Engineer: The target is a zinc ribbon domain-containing protein from an unclassified Spiroplasma, possibly just one domain of it. The binder is a nanobody, and both chains are numbered sequentially, with no antibody numbering scheme.

Target sequence: MSDGNKNYKKCQSCALAINNDKNRGTNEDGTLSAKYCWHCYKNGQFTQPNINCDEMQQISFSFFKKQHPIKAFFFRKSYFKAIAKLSRWMDKNK

Starting nanobody: EVQLVESGGGLVQAGGSLRLSCVASGITVEDSLLAWYRQPPGNERDWVATIVDTLLAYADSVKGRFTVSRDNAKNTLYLQMNSLEPEDTATYYCWDEYNRIWGQGTLVTVSS

Computed backbone of the complex, before any changes:
């Protein structure tokens, strides 16, 4: 259990809220990830390791649209921009 | 209640083809974020393919050989697997992202 480290409030891959520990992914040693959610990150590895940012933008937005269709209509461009700024995608080296 | 039931697995020789089916109930596949995963013997579950709206995304290891599709009238997700290799041997699972539901899996064995 890694306490004392700063934890992100949103998954740095797909923007899922991870301030709730139930939504966190797991590191290789079984402790909870500080950066990524359960969908994106398991046992120290990304679950979709070769997916690109454009694909993740579309996947994440489809989930956002289902939850918030009115906001999605107005904020599609802002949502895509926010995904691209997450730390997983800011590293252009993959 | 949401259910996903995979079928179509079996024994196939290397170079062969199989089509897997995932019949859904409690959801509409057309409006869902669905994926195929596979778990090789003794290994963790690996992502294979995702379909949502018009997006088709594939793991690098299956690109050009596997195709995900859906038949909205039958509420069924498909995985067409061509040019199968022994490394494709795994239990294949259908996944519904919105509801976080796995199917029970279907075993594919590829013999050399």
């Amino acid at each position: 259990m890694s306490d004392g480290n700063k934890n992100y409030k949103k998954c740095q891959s797909c923007a899922l809220a991870i301030n709730n520990d139930k939504n966190r992914g797991t590191n290789e040693d079984g402790t909870l990830s500080a950066k990524y959610c359960w969908h994106c990150y398991k046992n120290g590895q990304f679950t979709q390791p070769n997916i690109n940012c454009d694909e993740m933008q579309q996947i994440s937005f489809s989930f956002f649209k289902k939850q918030h269709p009115i906001k999605a209509f107005f904020f599609r461009k802002s949502y895509f921009k926010a995904i691209a700024k997450l730390s997983r995608w800011m590293d252009k080296n993959k | 209640e949401v259910q996903l039931v995979e079928s179509g697995g079996g024994l196939v020789q290397a170079g062969g083809s199989l089509r897997l089916s995932c019949v859904a109930s409690g959801i509409t596949v057309e409006d869902s974020l669905l994926a195929w995963y596979r778990q090789p013997p003794g290994n963790e579950r690996d992502w294979v393919a995702t379909i949502v709206d018009t997006l088709l995304a594939y793991a690098d290891s299956v690109k050009g050989r596997f195709t995900v599709s859906r038949d909205n009238a039958k509420n069924t997700l498909y995985l067409q697997m061509n040019s199968l290799e022994p490394e494709d041997t795994a239990t294949y699972y259908c996944w519904d992202e919105y509801n976080r539901i796995w199917g029970q899996g279907t075993l594919v064995t590829v013999s050399s």

Where is the site?

Analyst: It spans a helical surface carrying target E55, Q58, I59, S62, F63 and K66, and loops carrying W38, H39, Q48 and N50. The nanobody meets it mainly with CDR2, CDR3 and framework residues. Every structure and binding outcome here is computed, not measured. Each candidate is compared with the parent, the best design so far.

Engineer: Take V52L, L55M and A59V in CDR2. Binder V52 grazes target I59 and S62, L55 packs against target E55, Q58 and I59, and A59 grazes target N50. Does the binder become less sticky?

Analyst: Yes, it is predicted to be far less sticky. No reliable pose emerges, so there are no contacts to explain the loss. The parent stays.

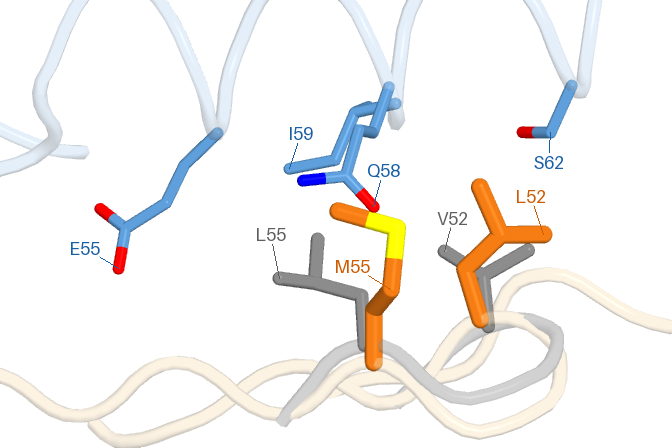
L55M and V52L overlaid on the parent's pose near target E55, Q58, I59 and S62, with old side chains gray, new ones orange and target residues blue. The close-ups each come from a single predicted structure, whose polar contacts are dashed; a bond that most other predictions lack is treated as absent in the text.

Engineer: Pair V52L and L55M, at those same contacts, with A57V. Binder A57, also in CDR2, barely reaches target E55. What is the predicted consequence?

Analyst: Probably stronger engagement, and this becomes the parent. Binder L52 packs against target Q58, I59 and S62, M55 keeps the old leucine's partners, and V57 meets target I51 and E55. Fuller nonpolar coverage of the helix may outweigh the losses, which include binder D53's salt bridge to target K65, but no single substitution can take the credit.

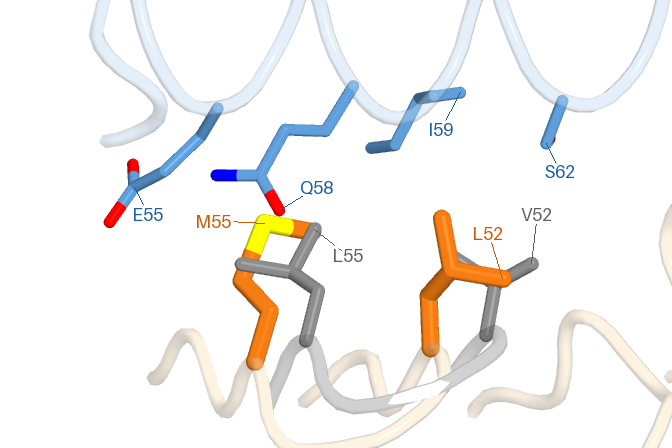
L55M and V52L beside target E55, Q58, I59 and S62.

Engineer: Binder L33 in CDR1 rests on target I59 and F63, Y58 in CDR2 skims target N50, and E97 in CDR3 hydrogen-bonds to target H39 and touches F63. How would L33F, Y58T and E97P change engagement?

Analyst: They greatly weaken predicted engagement, leaving no dependable pose. Proline might distort CDR3, or phenylalanine crowd the helix, but the effects are inseparable.

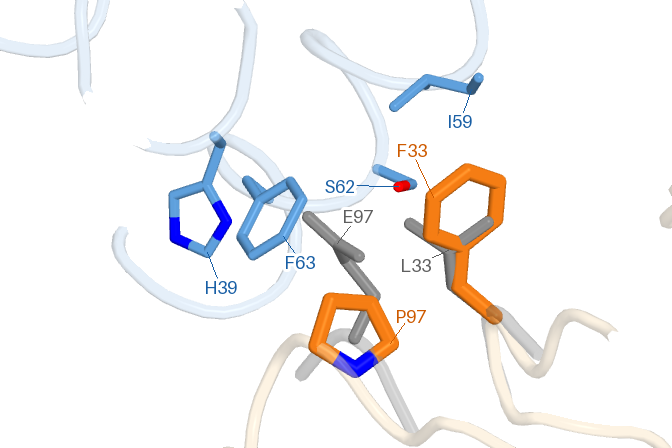
L33F and E97P overlaid on the parent's pose near target H39, I59, S62 and F63.

Engineer: Binder M55 lies against target E55, Q58 and I59. With the reversion M55L, is the binder less sticky?

Analyst: No, it is predicted to be about equally sticky, so the parent keeps methionine. Leucine touches the same residues while contacts elsewhere shuffle. Either medium-sized nonpolar side chain seems to suit this spot.

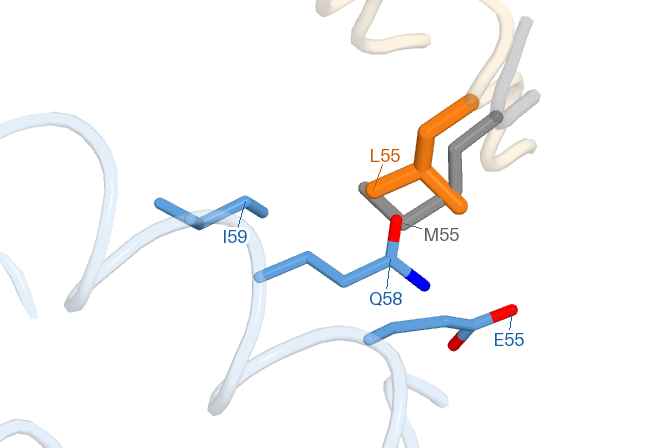
M55L beside target E55, Q58 and I59.

Engineer: Predict the consequence of A59T, where the binder's alanine only brushes target N50.

Analyst: Probably little change in engagement, and the parent stands. Threonine also just brushes N50, so its hydroxyl apparently finds nothing useful at this edge.

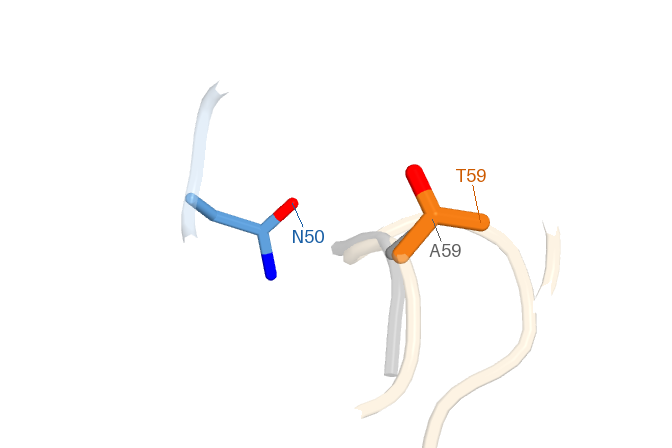
A59T beside target N50.

Engineer: Binder W95 in CDR3 has no lasting target contact in the parent. How would W95T change engagement?

Analyst: It strengthens predicted engagement and is carried forward. Threonine makes no lasting contact either. Elsewhere, binder Y58 regains a backbone hydrogen bond to target N50, while E97 loses its hold on target H39 and F63. The benefit looks indirect: removing a bulky ring may let the nanobody settle differently.

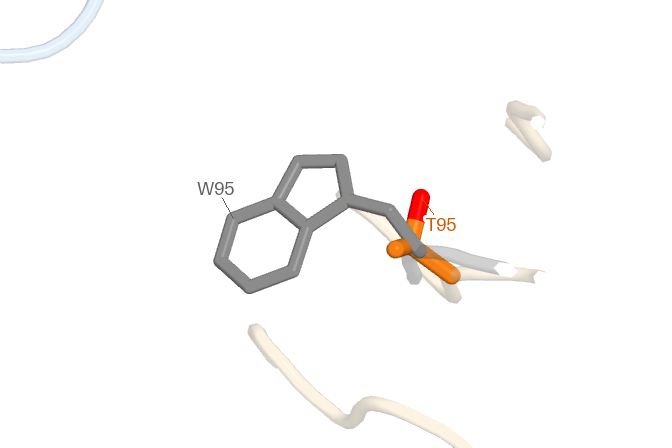
W95T, with no target residue close enough to be drawn.

Engineer: Binder L33 still sits on target I59 and F63. Does L33S make the binder less sticky?

Analyst: Yes, less sticky in the prediction, so the parent stays. Serine only grazes target I59, S62 and F63, and binder Y98 loses its hold on target S62. In this background, new hydrogen bonds from binder E97 to target H39 and Q48 apparently do not repay the lost packing.

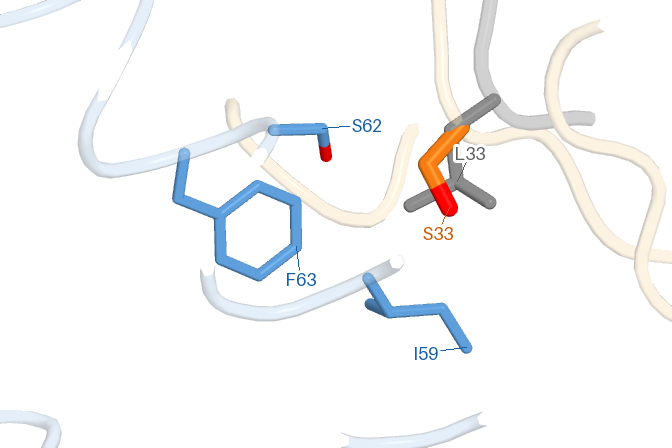
L33S beside target I59, S62 and F63.

Engineer: Binder L52 covers target Q58, I59 and S62. In CDR3, Y98 hydrogen-bonds to target S62 and packs against F63 and K66, while R100 leans on target W38. What is predicted for L52N, Y98R and R100L?

Analyst: Probably much weaker engagement, with no credible pose. Three contact residues change chemical character together, so none can be singled out.

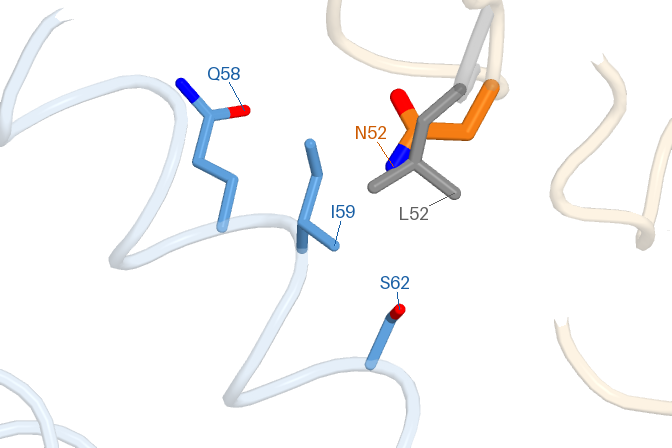
L52N overlaid on the parent's pose near target Q58, I59 and S62.

Engineer: How would L52Y alone change engagement, given the leucine's contacts with target Q58, I59 and S62?

Analyst: It weakens predicted engagement and is dropped. Tyrosine keeps only the packing on S62. Its long, flat ring probably fits this part of the helix less well than branched leucine.

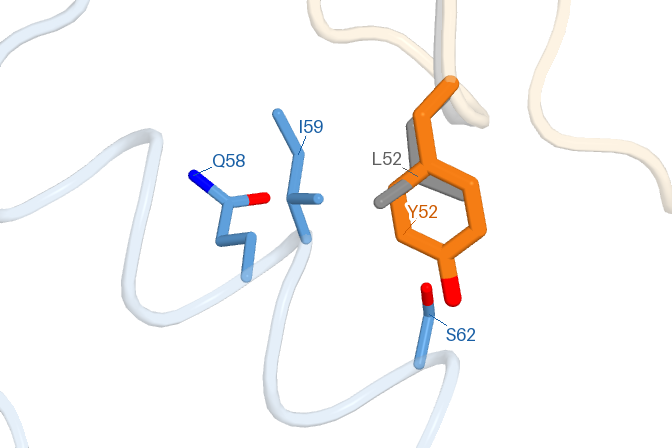
L52Y beside target Q58, I59 and S62.

Engineer: Consider L52K, V57R and E97D. Binder L52 has those same helix contacts, V57 touches target E55, and E97 skims target H39, Q48 and F63. Is this candidate less sticky?

Analyst: Yes, far less by prediction, and it finds no convincing pose. A charged lysine against nonpolar target I59 could be costly, though that is not tested separately.

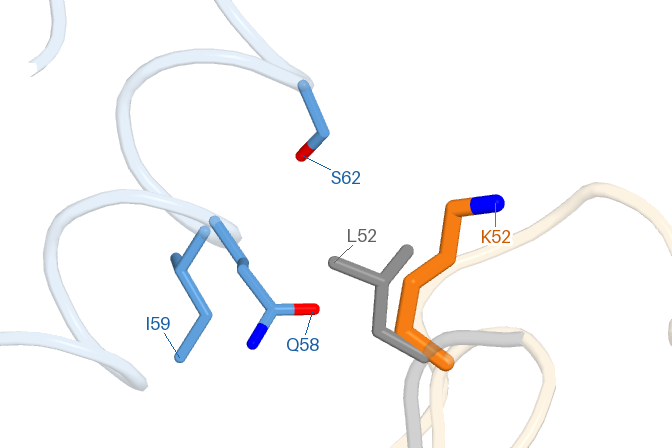
L52K overlaid on the parent's pose near target Q58, I59 and S62.

Engineer: Predict the consequence of L33S, A59V and E97D. Binder L33 packs against target I59 and F63, A59 brushes target N50, and E97 skims target H39, Q48 and F63.

Analyst: Probably stronger engagement, making this the new parent. Binder S33 and V59 touch the target only lightly, but D97 hydrogen-bonds to target H39. Binder Y98 leaves target S62 and K66 and now lies among C14, L16, W38, H39 and F63, while binder T50 packs against target I59. The shorter acid and smaller residue 33 may help the tyrosine reach this largely nonpolar patch. Each substitution has appeared in a poorer candidate, so context evidently matters.

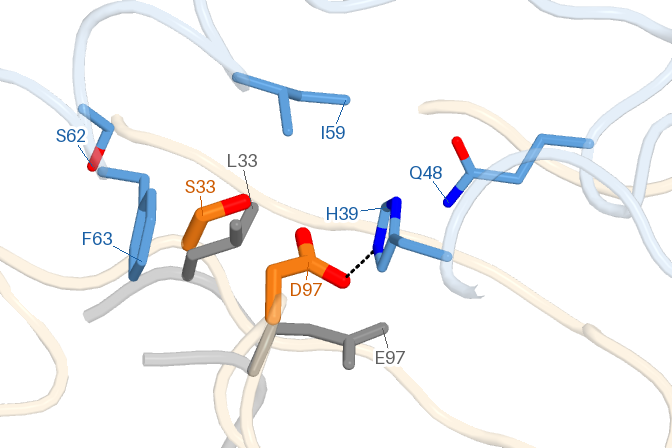
E97D and L33S beside target H39, Q48, I59, S62 and F63.

Engineer: How would L52Y, D97Y and Y98W change engagement? Binder L52 covers target Q58, I59 and S62, D97 bonds to target H39, and Y98 occupies the patch around target L16 and W38.

Analyst: They sharply weaken predicted engagement, with no trustworthy pose. Three larger side chains may overfill the interface, and L52Y is already unfavorable alone in an earlier parent.

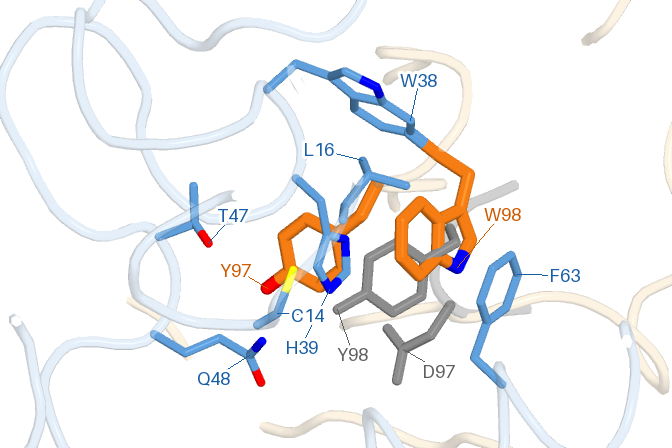
Y98W and D97Y with target C14, L16, W38, H39 and F63.

Engineer: Binder M55 contacts target E55, Q58 and I59. In CDR3, N99 grazes target W38, and R100 packs against W38 and hydrogen-bonds to target K22's backbone. Do M55F, N99F and R100N make the binder less sticky?

Analyst: Yes, it is expected to be much less sticky, and no pose is well defined. Added ring bulk or the loss of arginine's reach could be responsible.

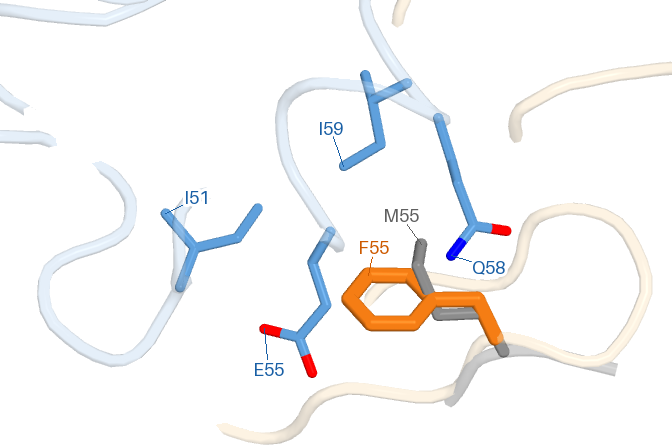
M55F overlaid on the parent's pose near target I51, E55, Q58 and I59.

Engineer: Predict the consequence of L52V, M55L and D97L. Binder L52 and M55 together cover target E55, Q58, I59 and S62, and D97 bonds to target H39.

Analyst: Probably much weaker engagement, and the pose shifts. Binder V52 packs only against target I59, L55 keeps its partners, and L97 lies against target W38, H39 and F63 without the hydrogen bond. Since M55L is neutral in an earlier parent, the other two are likelier causes.

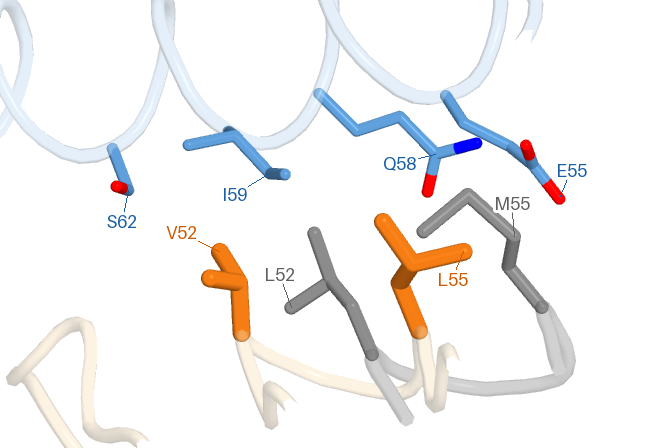
M55L and L52V beside target E55, Q58, I59 and S62.

Engineer: Binder D96 in CDR3 barely reaches target K66. How would D96Y change engagement?

Analyst: It weakens predicted engagement severely. Tyrosine does hydrogen-bond to K66, but binder D97 loses its bond to target H39, Y98 loses target L16, and R100 loses target K22's backbone. The ring seems to rearrange CDR3, at a cost that the new contacts cannot cover.

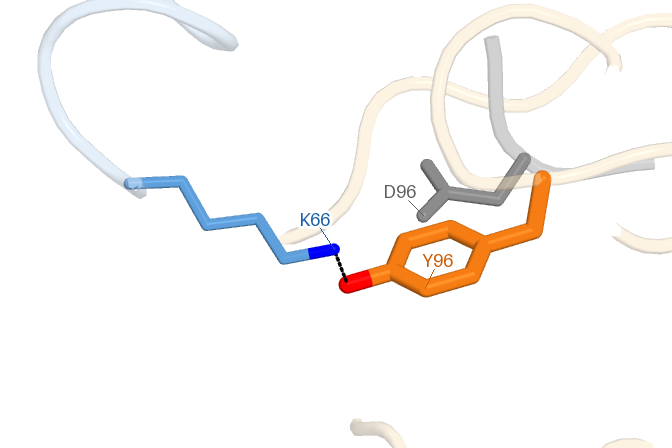
D96Y beside target K66.

Engineer: Binder M55 rests on target E55, Q58 and I59, V57 on target E55, and Y98 on target C14, L16, W38, H39 and F63. With M55Q, V57H and Y98S, is the binder less sticky?

Analyst: Yes, the predicted loss is large, with no reliable pose. More polar replacements plausibly strip packing from both patches at once.

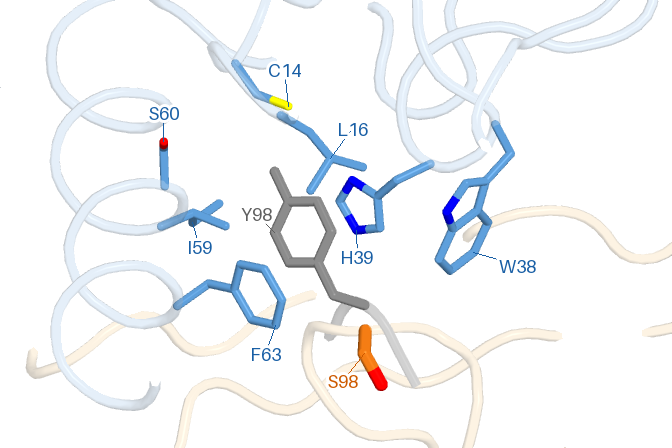
Y98S overlaid on the parent's pose near target C14, L16, W38, H39 and F63.

Engineer: Predict the consequence of R100Q. The binder's arginine bonds to target K22's backbone and lies against W38.

Analyst: Probably weaker engagement, so arginine stays. Glutamine still packs against W38 but loses the hydrogen bond. It is shorter and uncharged, which suggests that arginine's reach and positive tip matter here.

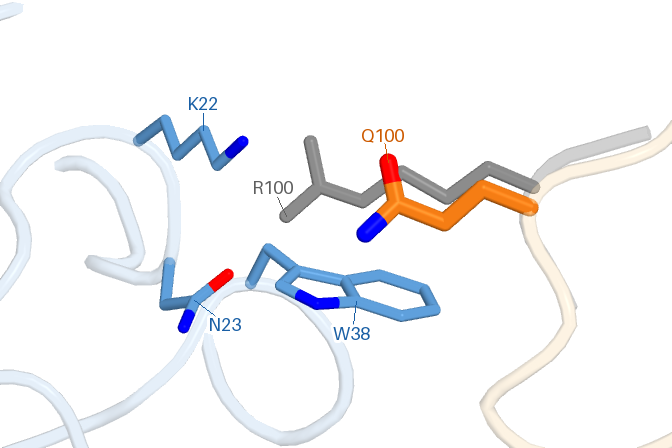
R100Q beside target K22, N23 and W38.

Engineer: How would S33L, T54R and T95W change engagement? Binder S33 grazes target I59 and S62, while T54 in CDR2 and T95 make no lasting contact.

Analyst: They greatly weaken predicted engagement, and no pose is dependable. Restoring two bulky residues may clash with the present CDR3 arrangement, though the new arginine could also contribute.

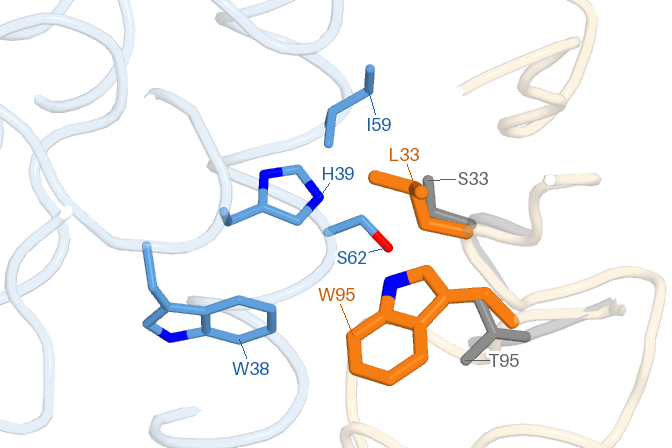
S33L and T95W overlaid on the parent's pose near target W38, H39, I59 and S62.

Engineer: In CDR1, binder S32 skims target K66, and S33 skims target I59 and S62. Binder R100 holds target K22 and W38. Do S32K, S33P and R100P make the binder less sticky?

Analyst: Yes, far less sticky by prediction, without a credible pose. Prolines could strain both loops, lysine could repel target K66, and the arginine's hydrogen bond is forfeited.

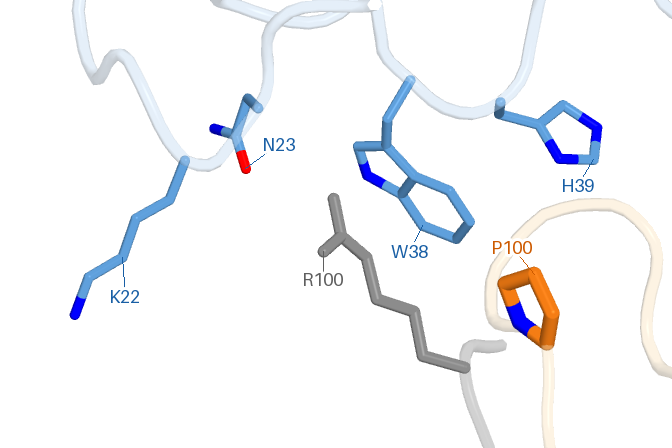
R100P with target K22, N23, W38 and H39.

Engineer: Which design is best overall?

Analyst: The one carrying L33S, V52L, L55M, A57V, A59V, W95T and E97D. It is predicted to engage far better than the starting nanobody, with a confidently modelled interface.

Final nanobody: EVQLVESGGGLVQAGGSLRLSCVASGITVEDSSLAWYRQPPGNERDWVATILDTMLVYVDSVKGRFTVSRDNAKNTLYLQMNSLEPEDTATYYCTDDYNRIWGQGTLVTVSS

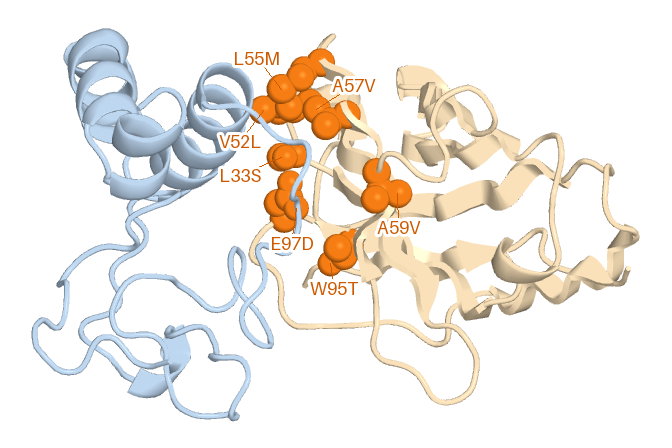
The final complex, with the target pale blue, the binder pale orange and side chains that differ from the start as orange spheres.

Engineer: What does this target want from a binder?

Analyst: The predictions favor medium-sized nonpolar side chains over the target helix from E55 to S62: leucine at binder position 52, methionine or leucine at 55, and valine at 57. In CDR3 they favor aspartate at 97 bonding to target H39, tyrosine at 98 among target C14, L16, W38, H39 and F63, and arginine at 100 reaching target K22's backbone. Threonine is preferred to tryptophan at binder position 95, while serine at 33 is favored only in combination.

Unchanged residues support the modelled interface too. Binder E44 forms a salt bridge with target K42, W47 packs against target Q48, P49 and N50, T50 rests on target I59, and Y58 and D60 hydrogen-bond to target N50.

The predictions argue against tyrosine at binder positions 52 and 96, and against shortening R100. Loop prolines and charges at 52 or 57 also look risky, though they appear only alongside other substitutions. A new contact is worth little if it dislodges the ones CDR3 already makes.